A nanobody against an Omnitrophota acylphosphatase

The target was an acylphosphatase from an unclassified Candidatus Omnitrophota bacterium: MISRIHLFYSGYVQGVGFRFTAERIALSLGLKGWVKNLRDGRVEVVAEGEKGLLEDFMQQIQKSFLGRYIRDVEVAWEEATGEFESFEIGF

The starting binder was a nanobody (VHH): QVQLVESGGGLVQAGDSLRLSCAASGRTFSLYLMGWFRQAPGKERERVASINVRRGRTDYADSVKGRFTISRDNAKRTLYLQMNTLKPEDTAVYYCAADDFNDIRYWGQGTQVTVSS

Structure prediction before any mutation:
Amino acid sequence: MISRIHLFYSGYVQGVGFRFTAERIALSLGLKGWVKNLRDGRVEVVAEGEKGLLEDFMQQIQKSFLGRYIRDVEVAWEEATGEFESFEIGF
Amino acid sequence: QVQLVESGGGLVQAGDSLRLSCAASGRTFSLYLMGWFRQAPGKERERVASINVRRGRTDYADSVKGRFTISRDNAKRTLYLQMNTLKPEDTAVYYCAADDFNDIRYWGQGTQVTVSS
């Protein structure tokens, strides 16, 4: 069963390698979606895959060096669309 | 640690084509994302096109989709923007941008593109 998660990371999360770290973790877990920086200073992630792997993704982000920069994460579970072919990194 | 230098801008007429180049130097092995932005006088800088350096995937702003093509020559460490069917509204200073694996963004100095009607 494929799930979808929509994440907004707040804190000192830009300029610290967040997007590239998230991409590496997502690819290692076989997740599809994207990560990008928002103008308001947050990092936005949309990812699709097995629910347990999506939970692993969030846990690995939090346990990585990034965890100390994260003040808050907004988590929304959504209906998966299957629209992604890969995991992409954006501006 | 990374320098970006744009070239290829100029004055052209509507309907013409133009190819911009961006030469990257320095620690370019650390770059993961490159792209083109543009800024018209009095307006905010806007993303035009991007390319994932490692995987080659591209993305375009709606206003240029189908007319502009971003590409990269890895051997020459050069990013290109092929701009076809130019319109007066494409007039802007075009900037090359790159992000490294630490999310540091580097900017070029810009190259002027002017499209007359």

The site on the target comprised a loop from Gln14 to Gly17, helix residues Arg19, Phe20, Glu23 and Leu27, the strand residue Asn37, and the tail from Glu85 to Phe91. At the start, the binder's CDR3 lay against the loop and helix, while CDR2 and the framework met the tail. Numbering runs sequentially along each chain and follows no antibody scheme. All structures and effects on binding described here were computed, not measured.

Applied to the starting binder, tryptophan in place of Ala97 and phenylalanine in place of Asn102, both in CDR3, were predicted to benefit binding. Ala97 had only grazed the target's Phe91, whereas Trp97 packed against it, although the binder's Leu33 and Asp99 lost their contacts with that ring. Phe102 settled on the target's Gly15 and Val16, which Asn102 had hardly reached. Larger rings plausibly covered these nonpolar surfaces better, but neither substitution was tried alone. Both were carried forward in the working design.

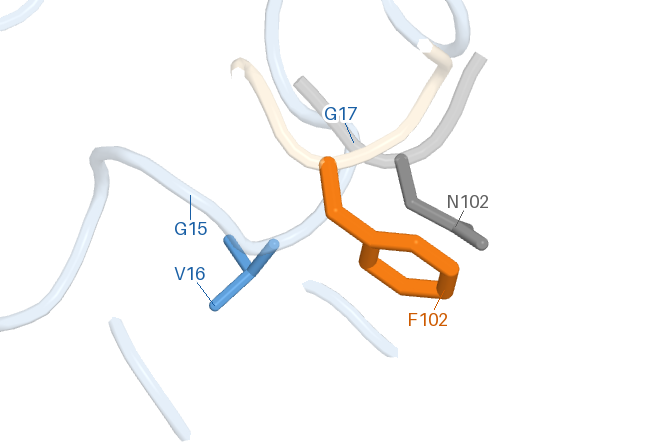
Phenylalanine in place of Asn102 near target Gly15, Val16 and Gly17, with the old side chain gray, the new one orange and target residues blue. In every panel, a dashed line is a polar contact in that particular model; the text goes by what most predictions agree on, which may be fewer bonds.

Relative to the working design, serine in place of Asn52 in CDR2 made a far poorer predicted binder. Asn52 had donated a hydrogen bond to the target's Glu23, and the variant could not be placed reliably on the target. Serine may have been too short to make the same bond. Asn52 stayed.

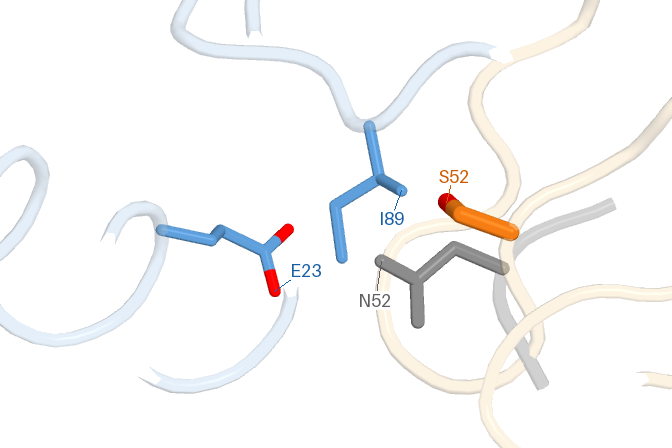
Serine in place of Asn52, with target Glu23 and Ile89.

Lysine in place of Leu33 in CDR1 seemed to diminish predicted affinity sharply. Leu33 had rested on the target's Ile89, and no dependable binding arrangement emerged with lysine. A long, charged side chain was probably ill suited to this hydrophobic contact, and it was not kept.

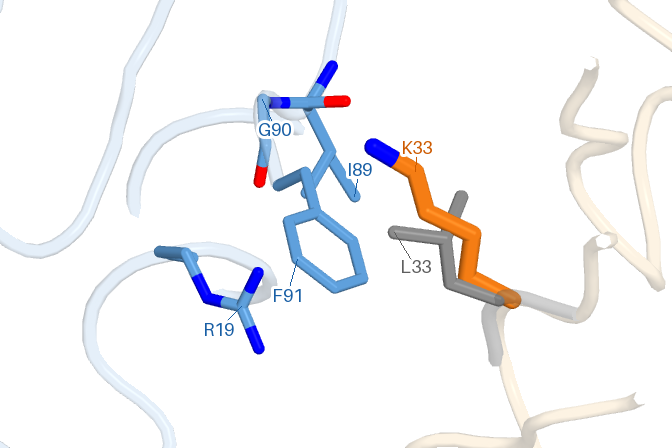
Lysine in place of Leu33, overlaid on the earlier pose, with target Arg19, Ile89, Gly90 and Phe91.

In the variant with phenylalanine in place of Leu33, modelled recognition of the target was much poorer. The ring kept the contact with Ile89 and also reached Phe91, but the binder's Tyr32 moved off the target's Phe20 toward Arg19 and Ile89, and its Arg55 stopped packing on Glu23. The extra bulk apparently disturbed its neighbors, so hydrophobicity alone was not enough. Leu33 remained.

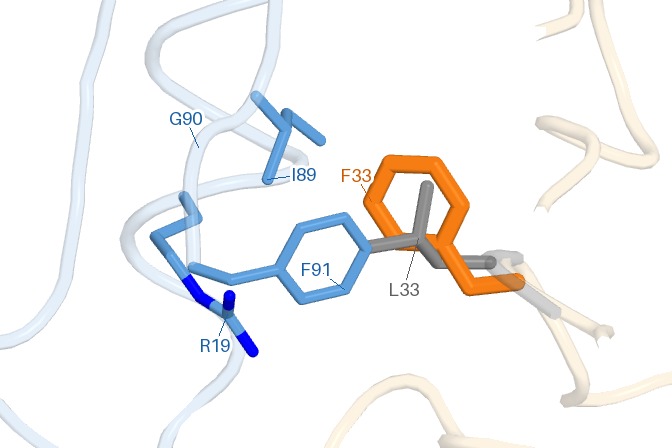
Phenylalanine in place of Leu33, with target Arg19, Ile89, Gly90 and Phe91.

With asparagine in place of Arg55 in CDR2 and tyrosine in place of Phe101 in CDR3, the binder was expected to be a far looser partner. Arg55 had formed a salt bridge with the target's Glu23 and lain against Leu27. Phe101 had packed on the target's Gly17 and Phe20, with a backbone hydrogen bond to Gly17. The variant had no trustworthy placement and was dropped. The lost charge and reach, the added hydroxyl, or both could have been responsible.

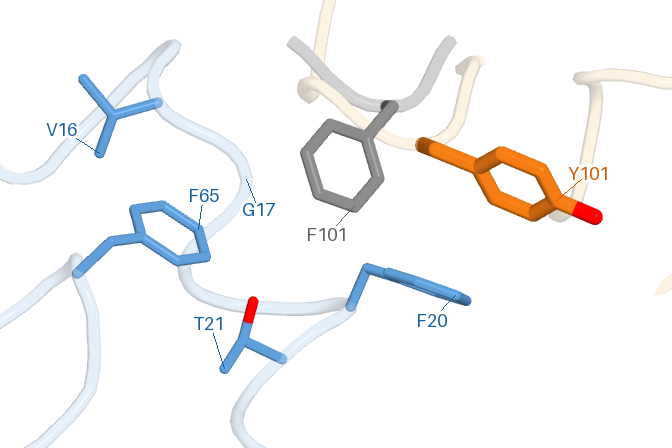
Tyrosine in place of Phe101, with target Val16, Gly17, Phe20, Thr21 and Phe65.

Glutamate in place of Asn52, together with glutamine in place of Phe101, was predicted to be highly detrimental to binding. The binder adopted a different orientation, in which Glu52 had no stable contact and Gln101 only brushed the target's Phe20. Glutamate would be expected to repel Glu23, and glutamine offered no ring to lay against Phe20, though their effects could not be separated. Neither was kept.

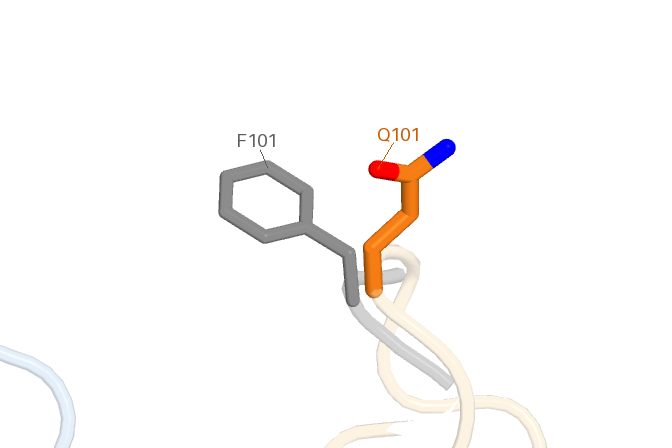
Glutamine in place of Phe101, with the old binder overlaid on the new pose and no target residue close enough to draw.

Compared with the working design, leucines in place of Ser30 and Tyr32 in CDR1 made a better predicted binder. Position 30 had no lasting target contact before or after, and Leu32 packed on Phe20 as tyrosine had. Elsewhere, the binder's Arg55 gained hydrogen bonds to the target's Ser86 and the Phe87 backbone, while its packing on Glu23 and that of Phe102 on Gly15 were lost. The gain may have come from a subtle reseating of the loops. Both leucines joined the working design.

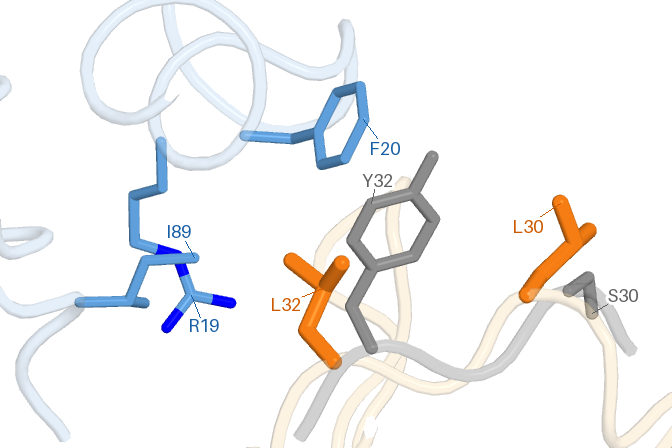
Leucines in place of Tyr32 and Ser30, with target Arg19, Phe20 and Ile89.

Lysine in place of Arg54 in CDR2, with arginine in place of Asp99 in CDR3, appeared to reduce predicted affinity greatly. Arg54 had lain against the target's Phe20, and Asp99 had formed a salt bridge with Arg19. No convincing complex was obtained, and the pair was discarded. Arg99 would have faced a like charge, and lysine lacked the flat guanidinium group that suits an aromatic neighbor, so either could have contributed.

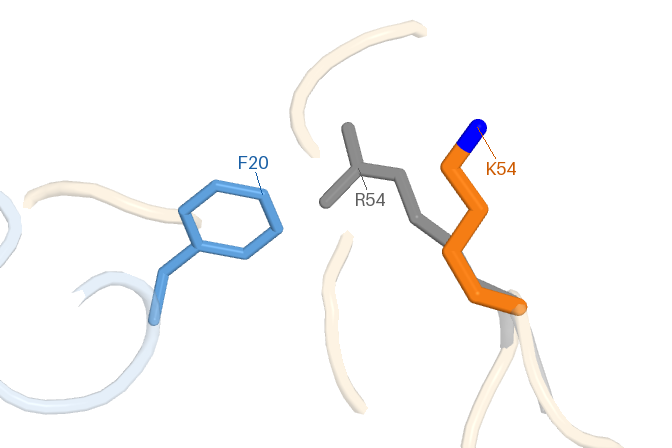
Lysine in place of Arg54, overlaid on the earlier pose, with target Phe20.

In the variant with tyrosine in place of Leu32 and leucine in place of Asp99, computed recognition was far poorer. The restored tyrosine still packed on the target's Phe20, adding a hydrogen bond to its backbone and a contact with Ile89. Leu99 gave up the salt bridge and scarcely met Arg19. Since earlier working designs had accommodated Tyr32, the lost charge pair was the likelier main cause. The working design was unchanged.

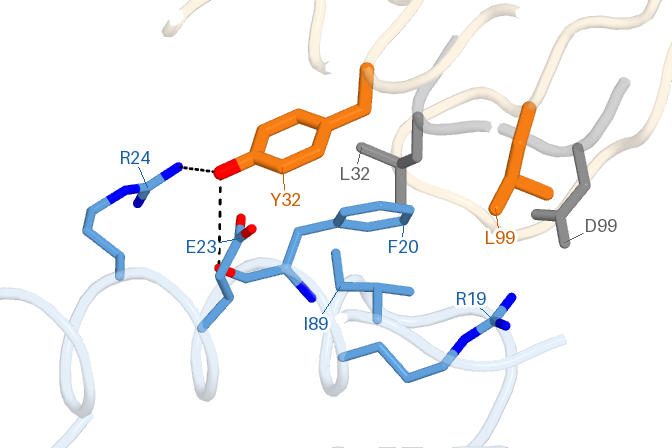
Tyrosine in place of Leu32 and leucine in place of Asp99, with target Arg19, Phe20, Glu23, Arg24 and Ile89.

Given glutamate in place of Asp100 and leucine in place of Asp103, both in CDR3, the binder was predicted to hold the target far more loosely. Asp100 had made only a glancing contact with the target's Arg19. Asp103 had formed a salt bridge with it and hydrogen bonds to Asn37 and the Gly15 backbone. The variant found no reliable fit and was set aside. Leucine could make none of those side-chain bonds, which made it the stronger suspect.

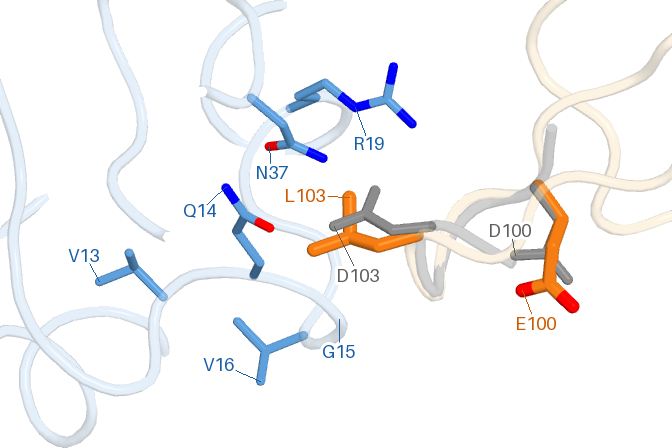
Leucine in place of Asp103 and glutamate in place of Asp100, overlaid on the earlier pose, with target Val13, Gln14, Gly15, Val16, Arg19 and Asn37.

Applied to the working design, glycine in place of Ile104 in CDR3 was predicted to be beneficial for binding. Neither residue touched the target consistently, and the only contact change was that the binder's Arg105 left Phe91. The contacts did not explain the gain, though glycine may have let the backbone relax beside Asp103. Gly104 was carried forward.

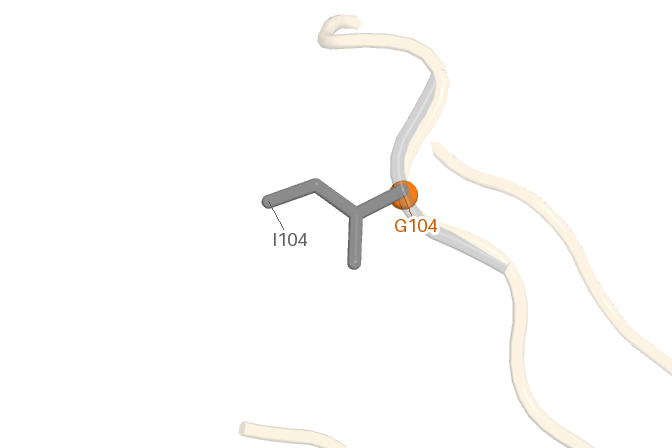
Glycine in place of Ile104, with no target residue close enough to draw.

Relative to this new working design, aspartate in place of Gly56 in CDR2 and glutamine in place of Arg105 in CDR3 made a much poorer predicted binder. Neither position held a steady contact before or after, yet the binder shifted. Its Asn52 and Arg55 lost their bonds to the target's Glu23, Arg54 left Phe20, and Asp59 came near the like charge of Glu88. Replacing glycine may have distorted CDR2. The pair was not adopted.

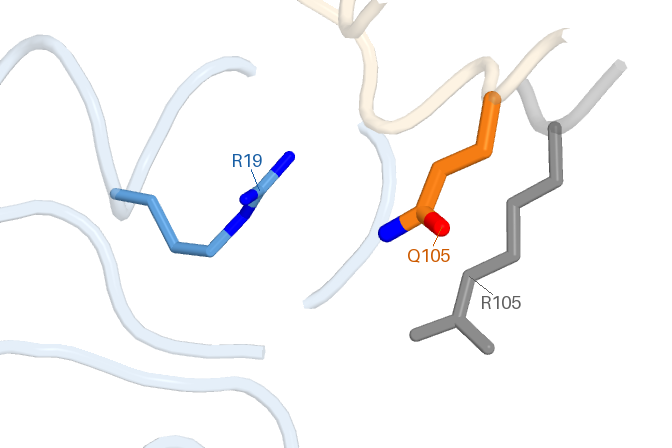
Glutamine in place of Arg105, with target Arg19.

Tyrosine in place of Asn52 seemed to lower predicted affinity steeply. It exchanged the hydrogen bond to the target's Glu23 for packing on Glu88 and Ile89 and a bond to the Ile89 backbone. Meanwhile the binder's Arg54, Arg55 and Phe101 lost contacts with Phe20, Leu27 and Gly17, respectively. The large ring probably pushed the binder off the helix, and Asn52 was retained.

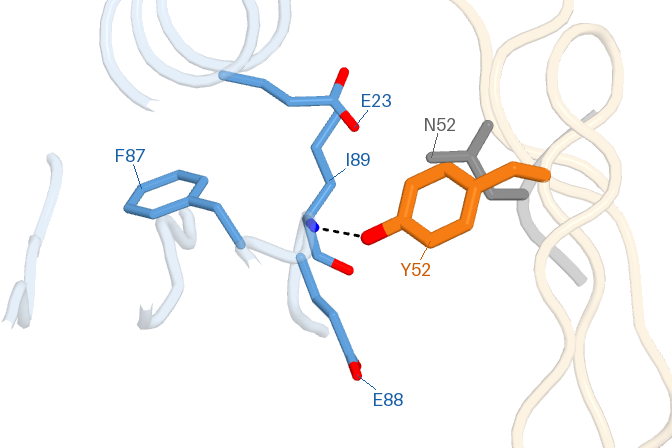
Tyrosine in place of Asn52, with target Glu23, Phe87, Glu88 and Ile89.

In the variant with serine in place of Phe29 in CDR1 and glutamine in place of Arg105, modelled recognition was essentially intact. Neither position engaged the target steadily with either side chain. This tolerance of Gln105 pointed to Asp56 as the source of the earlier loss. With no gain, the working design stayed as it was.

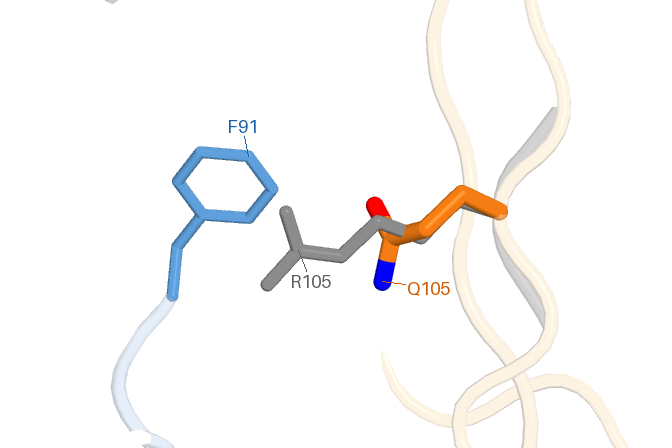
Glutamine in place of Arg105, with target Phe91.

With isoleucine in place of Leu31 in CDR1 and tyrosine in place of Asn52, the target was expected to find the binder a much looser partner. Position 31 remained without a stable contact. Tyr52 packed on the target's Glu23 and Ile89 but made no hydrogen bond to Glu23, and the binder's Arg55 lost its hold on Leu27, Ser86 and Phe87. Tyr52 alone had already caused a large loss, so little could be learned about Ile31. Neither was kept.

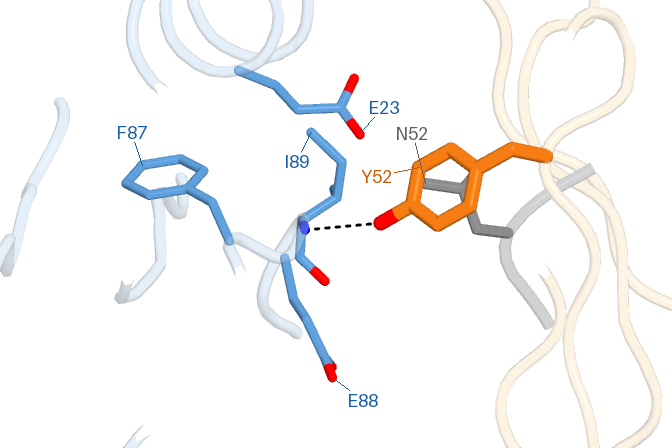
Tyrosine in place of Asn52 in the Ile31 variant, with target Glu23, Phe87, Glu88 and Ile89.

Serine in place of Phe29, combined with tyrosine in place of Asn52, was predicted to be strongly detrimental. Ser29 made no steady contact, and Tyr52 again traded the Glu23 hydrogen bond for packing and a bond to the Ile89 backbone. The binder shifted, with Arg54 leaving the target's Phe20 and Arg55 leaving Leu27 and Ser86. Tyrosine was again the likely cause, and the variant was dropped.

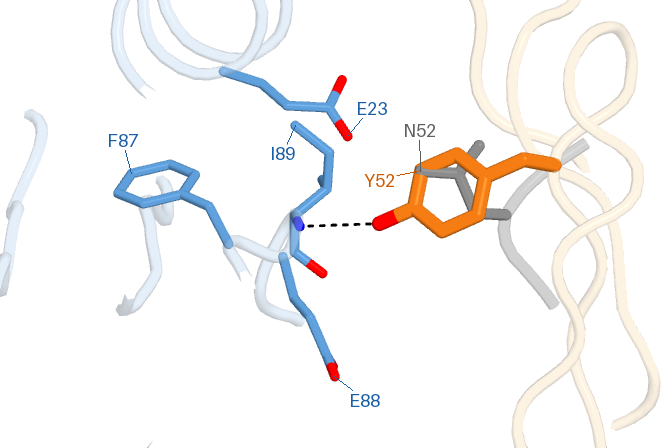
Tyrosine in place of Asn52 in the Ser29 variant, with target Glu23, Phe87, Glu88 and Ile89.

Against the working design, serine in place of Phe29 and phenylalanine in place of Arg54 made a poorer predicted binder. Position 29 still did not engage the target, and Phe54 failed to keep arginine's contact with the target's Phe20. Because Ser29 had been tolerated before, the loss probably arose at position 54, where a rigid ring seemed unable to reproduce arginine's reach and flat tip. Neither substitution was adopted.

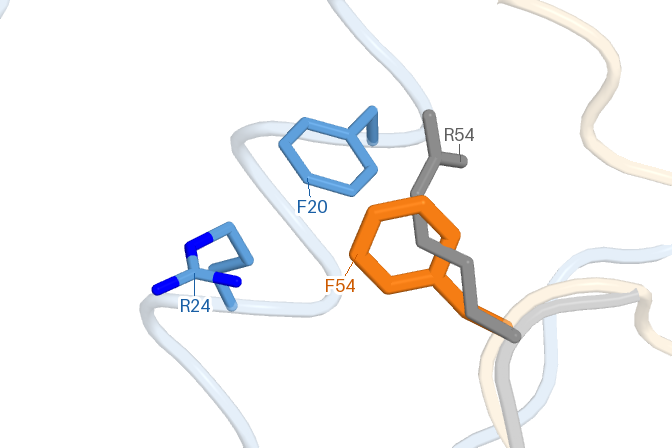
Phenylalanine in place of Arg54, with target Phe20 and Arg24.

The best design overall carried Leu30, Leu32, Trp97, Phe102 and Gly104. It was predicted to bind far better than the starting nanobody, with a confidently modelled interface.

Its sequence was: QVQLVESGGGLVQAGDSLRLSCAASGRTFLLLLMGWFRQAPGKERERVASINVRRGRTDYADSVKGRFTISRDNAKRTLYLQMNTLKPEDTAVYYCWADDFFDGRYWGQGTQVTVSS

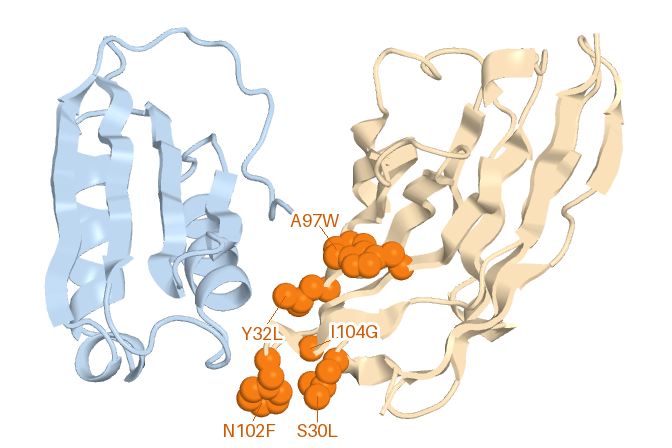
The final complex, with the target pale blue, the binder pale orange and the side chains that differ from the start as orange spheres.

Taken together, the predictions favored a binder that met the target's charges with opposite ones and covered its exposed hydrophobic residues without crowding. Acidic side chains at binder positions 99 and 103 paired with the target's Arg19, with Asp103 also bonding to Gly15 and Asn37. The target's Glu23 was best served by a compact amide at 52 and arginine at 55, and Arg55 and Arg57 together held the tail around Ser86 and Glu88. The target's Phe20 was covered by Leu32, Arg54 and Phe101, its Ile89 by the medium-sized aliphatic Leu33, and its Phe91 by Trp97 with Phe37, Arg47 and Ser50.

The predictions argued against replacing Asn52 with a shorter, acidic or bulky residue, and against charge or a ring at 33. With less certainty, because the substitutions came in pairs, they also favored keeping both aspartates that paired with Arg19, along with Arg54, Arg55, Gly56 and Phe101. New contacts were no advantage when they displaced those around Phe20 and Glu23.